This site asks an antibody to handle two kinds of chemistry side by side. On a largely helical surface, a cluster of aspartates and lysines lies next to a patch of leucine, methionine and glutamines, and any charge the binder covers needs a partner to replace the water it loses.

The target is a methyl-accepting chemotaxis protein from Crocosphaera, possibly a single domain of it: MTQKMAQESESYRRTEDIKKVLQVADIFEETSQQMKKLKIEDEKLQEYQMGFADIYQGNADTTRQFVAALNDKDIDTAKLMQQQVQQLGKKEQEFGAKMKDYCQDN

The starting binder is an antibody Fv: VH: QVQLQQSGPELVRPGASVKMSCKASGYKLTILAMHWVKQRPGQALEWIGMIVRNIGTTTLNQKFRGKATLNVDKSSNTAYMQLSSLTSEDSAVYYCARRGESSSYWGQGTTLTVSS VL: DIQMTQSPASLSASVGETVTITCRASENINNELTWYQQKQGKSPQLLVYNANNLGEGVPSRFSGSGSGTQFSLKINSLQPEDFGGYFCQHYYSTPLTFGGGTKLEVK

A model of the two together, with the target as the first chain:
Amino acid sequence: MTQKMAQESESYRRTEDIKKVLQVADIFEETSQQMKKLKIEDEKLQEYQMGFADIYQGNADTTRQFVAALNDKDIDTAKLMQQQVQQLGKKEQEFGAKMKDYCQDN
Amino acid sequence: QVQLQQSGPELVRPGASVKMSCKASGYKLTILAMHWVKQRPGQALEWIGMIVRNIGTTTLNQKFRGKATLNVDKSSNTAYMQLSSLTSEDSAVYYCARRGESSSYWGQGTTLTVSS
Amino acid sequence: DIQMTQSPASLSASVGETVTITCRASENINNELTWYQQKQGKSPQLLVYNANNLGEGVPSRFSGSGSGTQFSLKINSLQPEDFGGYFCQHYYSTPLTFGGGTKLEVK
């Protein structure tokens, strides 16, 4: 493969990677909407339901801003969005642990 | 073609608050984030913090927590910084800036004078 | 917080001389360092990004080098318009701290 063909192949891979990342953001957003539609009667579980829905929407929004930052060559924003995704992941783990404890005690 | 227009000079008394603005203008302008920087006369620049326009995420230098508050009005494409409980240490030129990988755009600066 | 130690704080030189300004980071920042020039009363202007890449329109007499924790800005054959302030800034992590600055004055 010539150097020119290798560069073109890398450009196509980067474009497909961005599309996959945005598809992940769409999945997060759809998951958030599905979580909101669950019929849950327990008030504490409703709190966890809304908390998870907020976390998933936050992941979608943050991922989209990450892609926008890369396209604008705004590395400061891209790094901040990566940190925010990590923080949302930690919140998801915390909510998961609290919900597990609640369900085991009740 | 990117221009950052900052609000005019401020003269205020100790203990007051001030709110300064930074309006982005120019063709094909996309502002994802705005940085704020302090420079006292004859001193180095200090990074205050940044705000991400579309989702409002803010991070501040710990030195400025409780002192600076960053906001953005998306409809006017204007970023704001409020400084509270002003002292003479807050007298400085304040810049807004947009940073890219290979470029930077800075406002002209807003001079704040805190005088009794 | 990552501290940036810039030296010298002030420097006197004549037109035509070559000068070097250094910044040391307290931690590894890879190549994530920007050099700015600031004329008195003006906003900073980008000279070098990613440690060693010249900004658009920056004369080739400017060069940046270094990685990790040690960085330099070199100005070959000084011109009258080169006198003024110089600052480094890292962008590896927040806060995006600046070096203390170097005042380059005509001798």
């Amino acid at each position: 493969m010539t150097q020119k063909m290798a560069q073109e192949s890398e450009s196509y891979r980067r474009t497909e990677d961005i599309k996959k990342v945005l598809q992940v953001a769409d999945i997060f957003e759809e998951t958030s909407q599905q979580m909101k539609k669950l019929k849950i009667e327990d008030e504490k579980l409703q709190e966890y339901q809304m908390g998870f829905a907020d976390i998933y929407q936050g992941n979608a929004d943050t991922t989209r801003q990450f892609v926008a930052a890369l396209n604008d060559k705004d590395i400061d924003t891209a790094k901040l969005m990566q940190q925010q995704v990590q923080q949302l992941g930690k919140k998801e783990q915390e909510f998961g642990a609290k919900m597990k404890d609640y369900c085991q005690d009740n | 073609q990117v221009q950052l227009q900052q609000s005019g000079p401020e003269l205020v008394r100790p203990g007051a608050s001030v709110k300064m603005s930074c309006k982005a203008s120019g063709y094909k302008l996309t502002i994802l984030a705005m940085h704020w920087v302090k420079q006292r006369p004859g001193q180095a620049l200090e990074w205050i913090g940044m705000i991400v326009r579309n989702i409002g995420t803010t991070t501040l230098n710990q030195k400025f927590r409780g002192k600076a508050t960053l906001n953005v009005d998306k409809s006017s494409n204007t970023a704001y910084m409020q400084l509270s409980s002003l002292t003479s240490e807050d007298s400085a030129v304040y810049y807004c800036a947009r940073r890219g990988e290979s470029s930077s755009y800075w406002g002209q600066g807003t001079t704040l004078t805190v005088s009794s | 917080d990552i501290q940036m130690t810039q030296s010298p704080a002030s420097l006197s030189a004549s037109v035509g001389e070559t000068v070097t300004i250094t910044c040391r980071a307290s931690e590894n920042i890879n190549n994530e360092l920007t050099w700015y020039q600031q004329k008195q009363g003006k906003s900073p202007q980008l000279l070098v990004y990613n440690a060693n890449n010249l900004g658009e329109g920056v004369p080739s007499r400017f060069s940046g080098s270094g990685s990790g924790t040690q960085f330099s800005l070199k100005i070959n054959s000084l011109q009258p318009e080169d006198f003024g302030g110089y600052f480094c800034q890292h962008y590896y992590s927040t806060p995006l701290t600046f070096g203390g600055g170097t005042k380059l004055e005509v001798k």

Every structure and outcome here is computed, and none has been checked by experiment. Numbering is sequential along each chain; residues marked heavy or light are the antibody's, and the rest are the target's. Each design is compared with the template, the best design so far.

## Design 1

Heavy Leu32→Val and Asn54→Pro, with light Tyr91→His and Tyr92→Leu, sharply reduce predicted binding. In the template, heavy Leu32 rests on Ala68, Ala69 and Asp72, heavy Asn54 meets Gln65, and both light tyrosines hydrogen-bond to Lys79 through their backbones. The variant has no reliable placement, so the cause stays open.

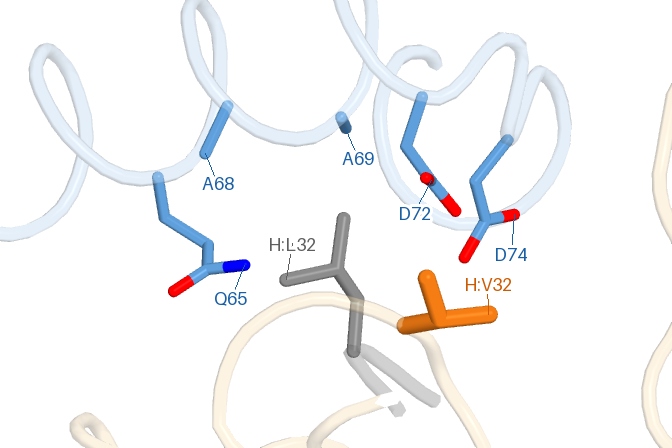
Heavy Leu32→Val near Ala68, Ala69 and Asp72, with the old side chain gray, the new one orange and the target blue. Dashes in these pictures mark polar contacts in a single prediction; the discussion ignores those that don't recur across predictions.

## Design 2

With heavy Ala33→Arg, Thr57→His and Gly100→Asn, plus light Tyr91→Thr, the modelled interaction gets much weaker. No convincing complex emerges. Larger side chains may crowd the target at heavy 33 and 100, and the mutations also remove the threonine that bonds to Gln84 and the ring that covers Ile75.

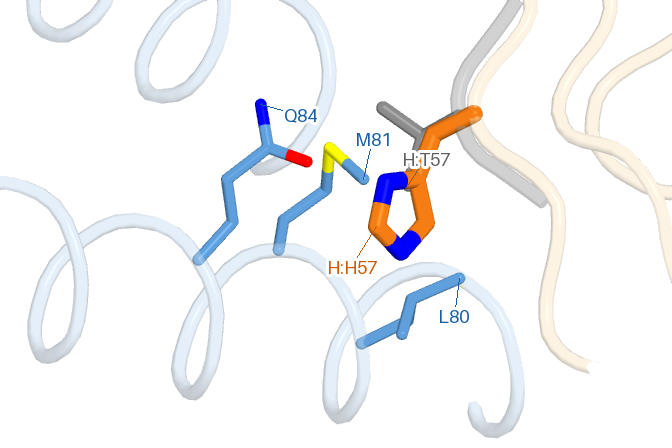
Heavy Thr57→His, laid onto the template's pose beside Leu80, Met81 and Gln84.

## Design 3

Heavy His35→Pro, light Glu32→Asp and light Leu96→Ser give what is expected to be a far weaker binder. Its position is uncertain, but proline cannot supply the histidine's hydrogen bond to Asp76, and the shorter aspartate may struggle to reach Lys79.

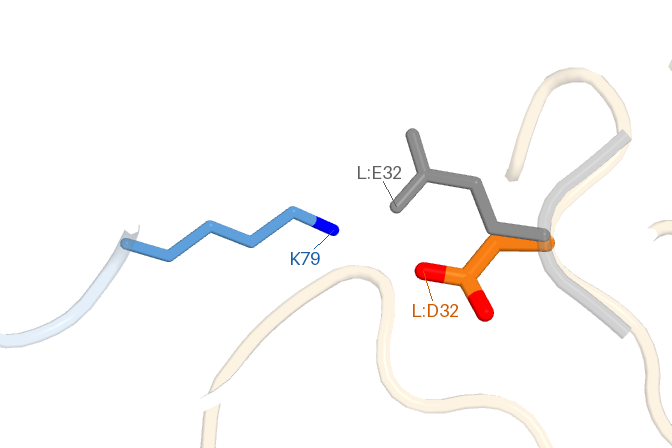
Light Glu32→Asp, laid onto the template's pose beside Lys79.

## Design 4

Heavy Leu32→Thr, Met50→Ile, Thr59→Trp and Ser103→Tyr improve predicted binding, and all four enter the template. Heavy Thr32 hydrogen-bonds to Asp72 where leucine only packed, and heavy Tyr103 reaches that residue's backbone, which serine did not. Heavy Ile50 keeps Leu80 but leaves Asp76, while heavy Trp59 spreads from Leu80 onto Met81. Matching polar and oily groups to their own kind plausibly outweighs heavy Thr57's lost bond to Gln84, though no mutation is isolated.

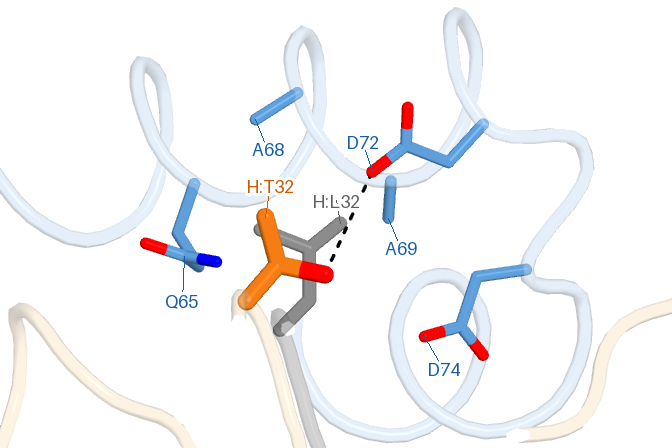
Heavy Leu32→Thr near Ala68, Asp72 and Asp74.

## Design 5

Light Tyr92→Leu alone makes the modelled interaction stronger and is carried forward. The tyrosine only grazes Lys79 in the current template; leucine restores the backbone hydrogen bond, and heavy Ala33 settles against Thr77. Since leucine's side chain cannot hydrogen-bond, it probably helps by letting the loop sit better.

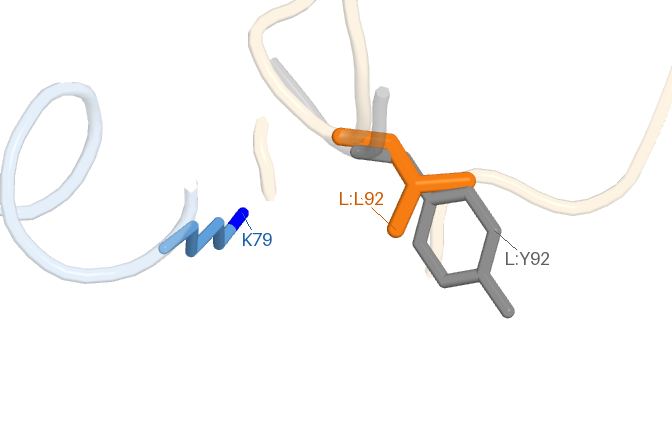
Light Tyr92→Leu beside Lys79.

## Design 6

After heavy Thr32→Leu, Val52→Asp, Ile55→Leu and Tyr103→Ser, predicted binding is greatly reduced. Heavy Asp52 bonds to Gln65 but leaves Thr77 and puts a charge against Met81, probably at a cost. Heavy Leu55 loses Thr62 and Met81, heavy Leu32 lies against charged Asp74, and heavy Ser103 gives up the bond to Asp72's backbone.

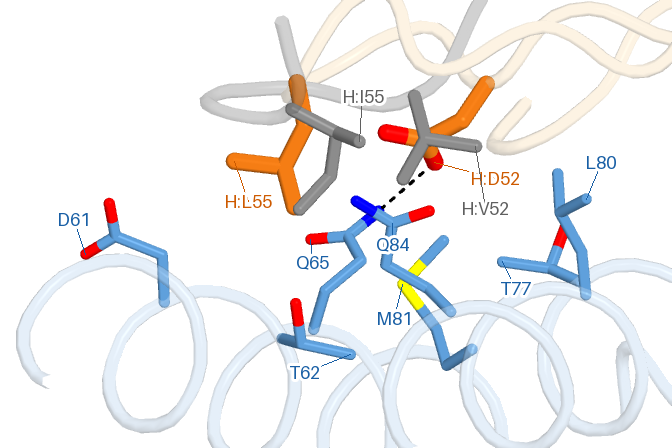
Heavy Ile55→Leu and Val52→Asp near Gln65, Thr77 and Met81.

## Design 7

Heavy Val52→Tyr, heavy Arg53→Gln and light Leu96→Lys make the modelled interaction far weaker. Heavy Tyr52 bonds to Asp72 and Asp74, heavy Gln53 to Gln65, and light Lys96 to Asp72's backbone, but the antibody now docks differently. These bonds therefore do not add to the old interface, which perhaps cannot accommodate the larger side chains.

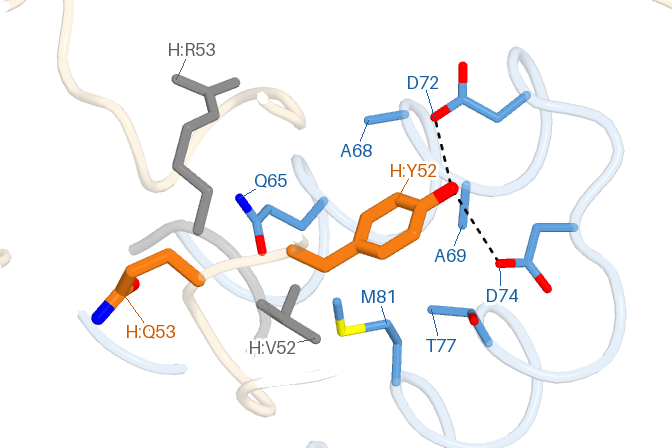
Heavy Val52→Tyr and Arg53→Gln near Gln65, Asp72 and Asp74.

## Design 8

The combination of heavy Arg98→Tyr, light Tyr91→Ile and light Leu96→Trp is expected to be a much weaker binder. Heavy 98 loses its salt bridges to Asp72 and Asp74, and light Ile91 keeps the Lys79 bond but uncovers Ile75. Light Trp96 presses on Leu80 and Asp76, possibly crowding that carboxylate.

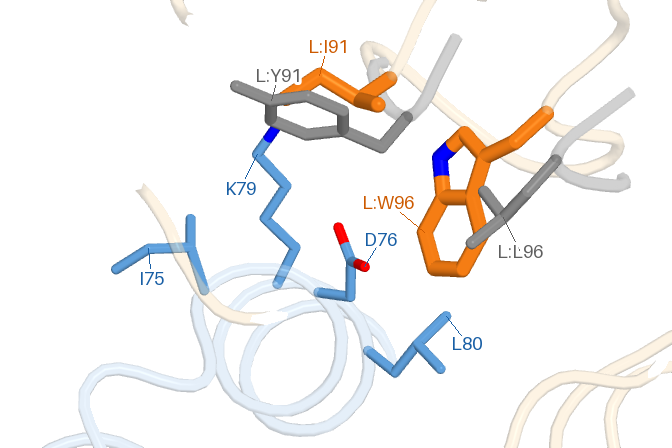
Light Tyr91→Ile and Leu96→Trp near Ile75, Asp76, Lys79 and Leu80.

## Design 9

Predicted binding falls steeply with heavy Thr32→Met, Arg53→Asn and Ile55→Trp. Heavy Met32 packs on Asp72, and heavy Asn53 loses a marginal contact with Gln65. The clearest change is at heavy 55: isoleucine spans Asp61, Thr62, Gln65 and Met81, whereas tryptophan meets only Gly58, suggesting that it does not fit the same niche.

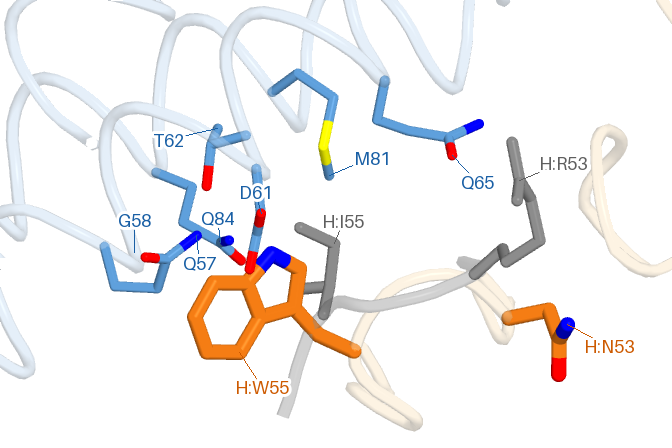
Heavy Ile55→Trp and Arg53→Asn near Gly58, Gln65 and Met81.

## Design 10

Heavy Arg98→His leaves predicted binding essentially unchanged, and the template stays. Salt bridges to Asp72 and Asp74 give way to a hydrogen bond with Asp72, while heavy Thr32 picks up Asp74. Hydrogen bonding apparently serves about as well as charge here.

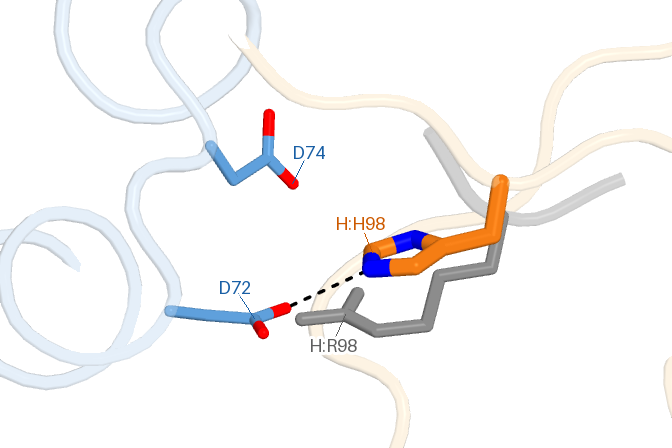
Heavy Arg98→His beside Asp72 and Asp74.

## Design 11

With heavy Arg53→Leu, Thr57→Leu and Arg98→His, the modelled interaction gets stronger, and this becomes the template. Heavy Leu57 packs on Gln84, which threonine only brushed, and heavy Leu53 makes no steady contact. Heavy His98 bonds to Asp72, joined by heavy Thr32's backbone and a salt bridge from heavy Lys28. Because histidine alone made no difference, the gain probably needs one or both leucines.

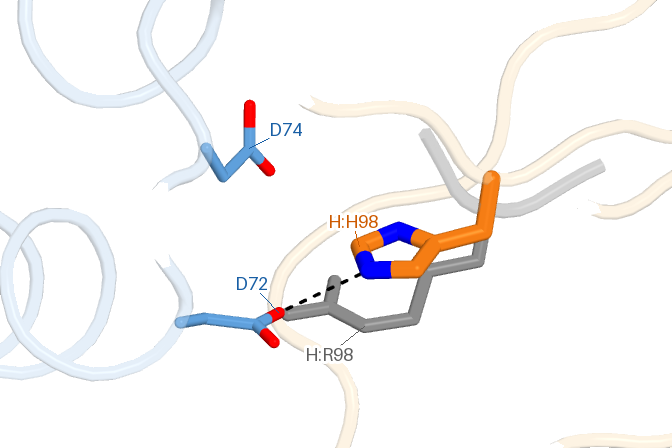
Heavy Arg98→His beside Asp72 and Asp74.

## Design 12

Heavy Thr32→Lys, heavy His98→Arg and light Leu92→Asp reduce predicted binding. Both new positive residues form salt bridges to Asp72, but the threonine's hydrogen bonds and heavy Lys28's salt bridge disappear; the charges may be competing for one carboxylate. Light Asp92 retains the backbone bond to Lys79 without forming a salt bridge.

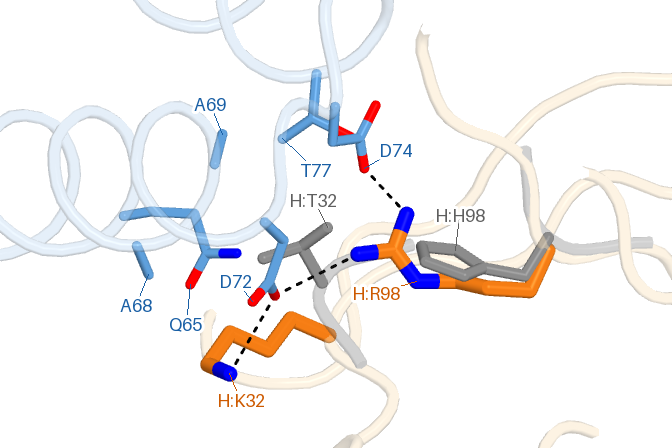
Heavy Thr32→Lys and His98→Arg near Asp72 and Asp74.

## Design 13

A far weaker binder is expected from heavy Ala33→Thr, light Glu32→Trp and light Tyr91→Glu. The complex cannot be placed with confidence. Chemically, Lys79 loses its acidic partner while hydrophobic Ile75 is offered a charge, and either could be costly.

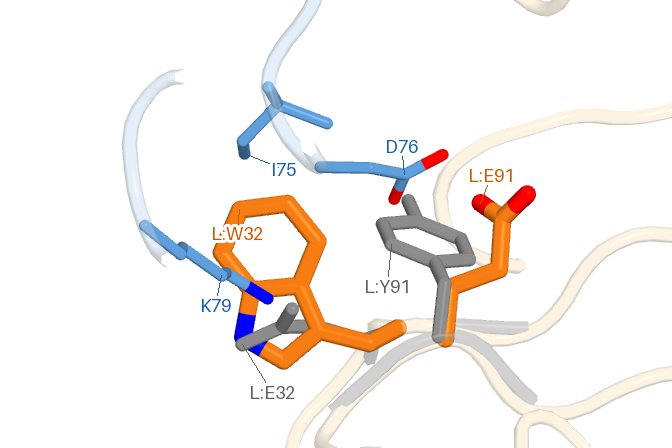
Light Tyr91→Glu and Glu32→Trp, laid onto the template's pose beside Ile75, Asp76 and Lys79.

## Design 14

Heavy Lys28→Ile, Leu57→Gly and Tyr103→Ser, with light Leu92→Tyr, weaken the modelled interaction. Each removes something: respectively, the Asp72 salt bridge, the Gln84 packing, the bond to Asp72's backbone and the bond to Lys79. Only the light mutation has been examined alone, in reverse, and that comparison also favors leucine.

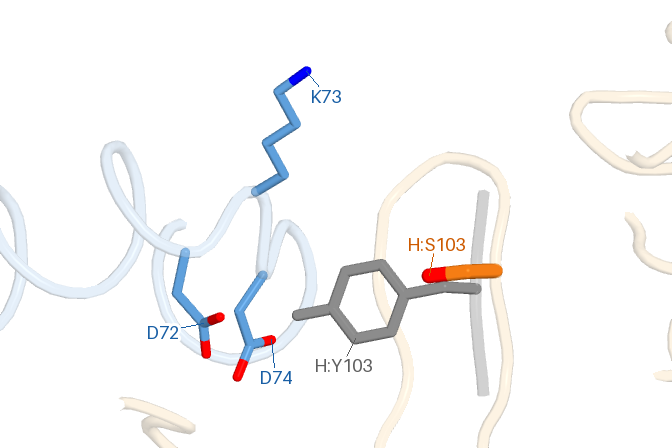
Heavy Tyr103→Ser beside Asp72, Lys73 and Asp74.

## Design 15

Predicted binding is greatly reduced by heavy Lys28→His, Val52→His and Glu101→Phe together with light Leu96→Arg. No dependable pose results. Heavy 52, against Gln65 and Thr77, may lack room for a ring, and histidine at heavy 28 is a doubtful substitute for the lysine paired with Asp72.

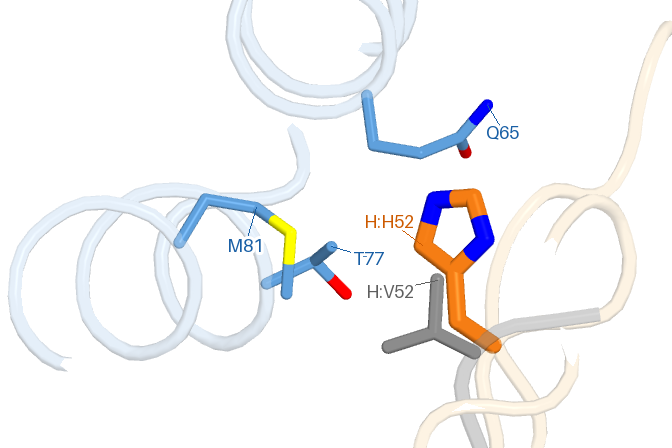
Heavy Val52→His, laid onto the template's pose beside Gln65, Thr77 and Met81.

## Design 16

Heavy Leu57→Phe, heavy Gly100→Leu and light Tyr91→Ile leave the modelled interaction much weaker. Heavy Phe57 extends its packing from Gln84 to Leu80 and Met81, but heavy Leu100 abuts charged Asp74, light Ile91 again abandons Ile75, and Asp72 loses bonds from heavy Lys28 and Thr32. Those costs seem to dominate.

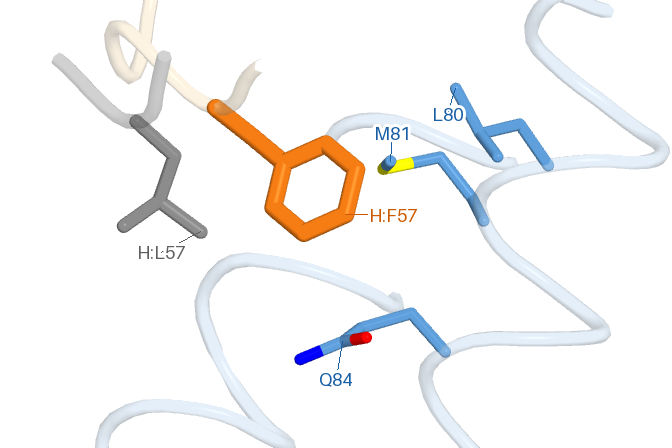
Heavy Leu57→Phe beside Leu80, Met81 and Gln84.

## Design 17

With heavy Thr32→Leu, Asn54→Phe, Ile55→Phe and Tyr103→Ser, the antibody is expected to be a weaker binder. The phenylalanines add packing around Asp61 and Thr62, but Asp72 loses its bonds from heavy 28, 32 and 103. Extra surface contact apparently cannot repay that loss.

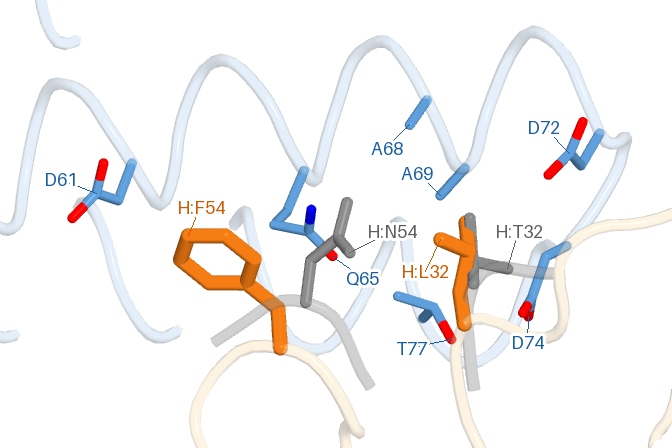
Heavy Thr32→Leu and Asn54→Phe near Asp61, Gln65, Ala68 and Asp72.

## Design 18

Heavy Ile55→Val and Tyr103→Trp, with light Glu32→Ser and Leu92→Val, greatly reduce predicted binding. Heavy Val55 trades Gln65 and Met81 for Asp61, and heavy Trp103 touches Asp72 without the tyrosine's hydrogen bond. Lys79 loses both its salt bridge and its bond from light 92, plausibly loosening the light chain's hold.

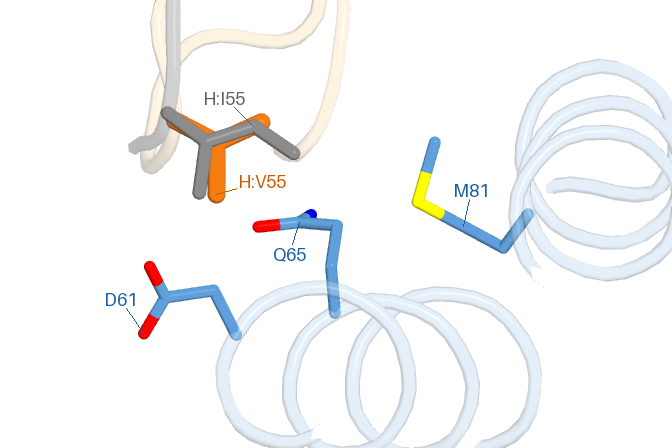
Heavy Ile55→Val near Asp61, Gln65 and Met81.

## What this target wants

The best overall is design 11, which carries the mutations of designs 4 and 5 as well as its own and is predicted to bind far more strongly than the start: VH: QVQLQQSGPELVRPGASVKMSCKASGYKLTITAMHWVKQRPGQALEWIGIIVLNIGLTWLNQKFRGKATLNVDKSSNTAYMQLSSLTSEDSAVYYCAHRGESYSYWGQGTTLTVSS VL: DIQMTQSPASLSASVGETVTITCRASENINNELTWYQQKQGKSPQLLVYNANNLGEGVPSRFSGSGSGTQFSLKINSLQPEDFGGYFCQHYLSTPLTFGGGTKLEVK

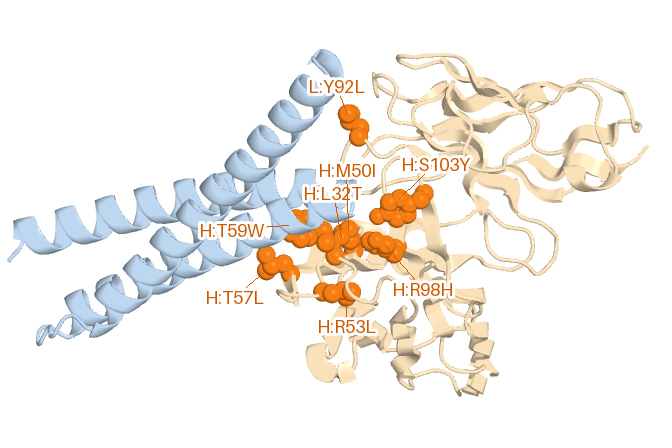
The final complex, with the target pale blue, the binder pale orange and side chains that differ from the start as orange spheres.

The predictions favor varied polar partners around Asp72 and Asp74: lysine at heavy 28, threonine at 32, histidine or arginine at 98, and tyrosine at 103. Asp76 is held by heavy His35 and Arg99. Lys79 is best served by light Glu32 and the backbones of light Tyr91 and Leu92, with the tyrosine also covering Ile75. Across Gln65, Thr77, Leu80, Met81 and Gln84, the favored side chains are hydrophobic: heavy Ile50, Val52, Ile55, Leu57 and Trp59.

They disfavor piling positive charge onto Asp72, trading its hydrogen bonds for packing, enlarging heavy 33, 52 or 100, and replacing light Glu32, Tyr91 or Leu96. Most of these preferences come from grouped mutations, so they remain inferences; only leucine at light 92 improves predicted binding as a lone change.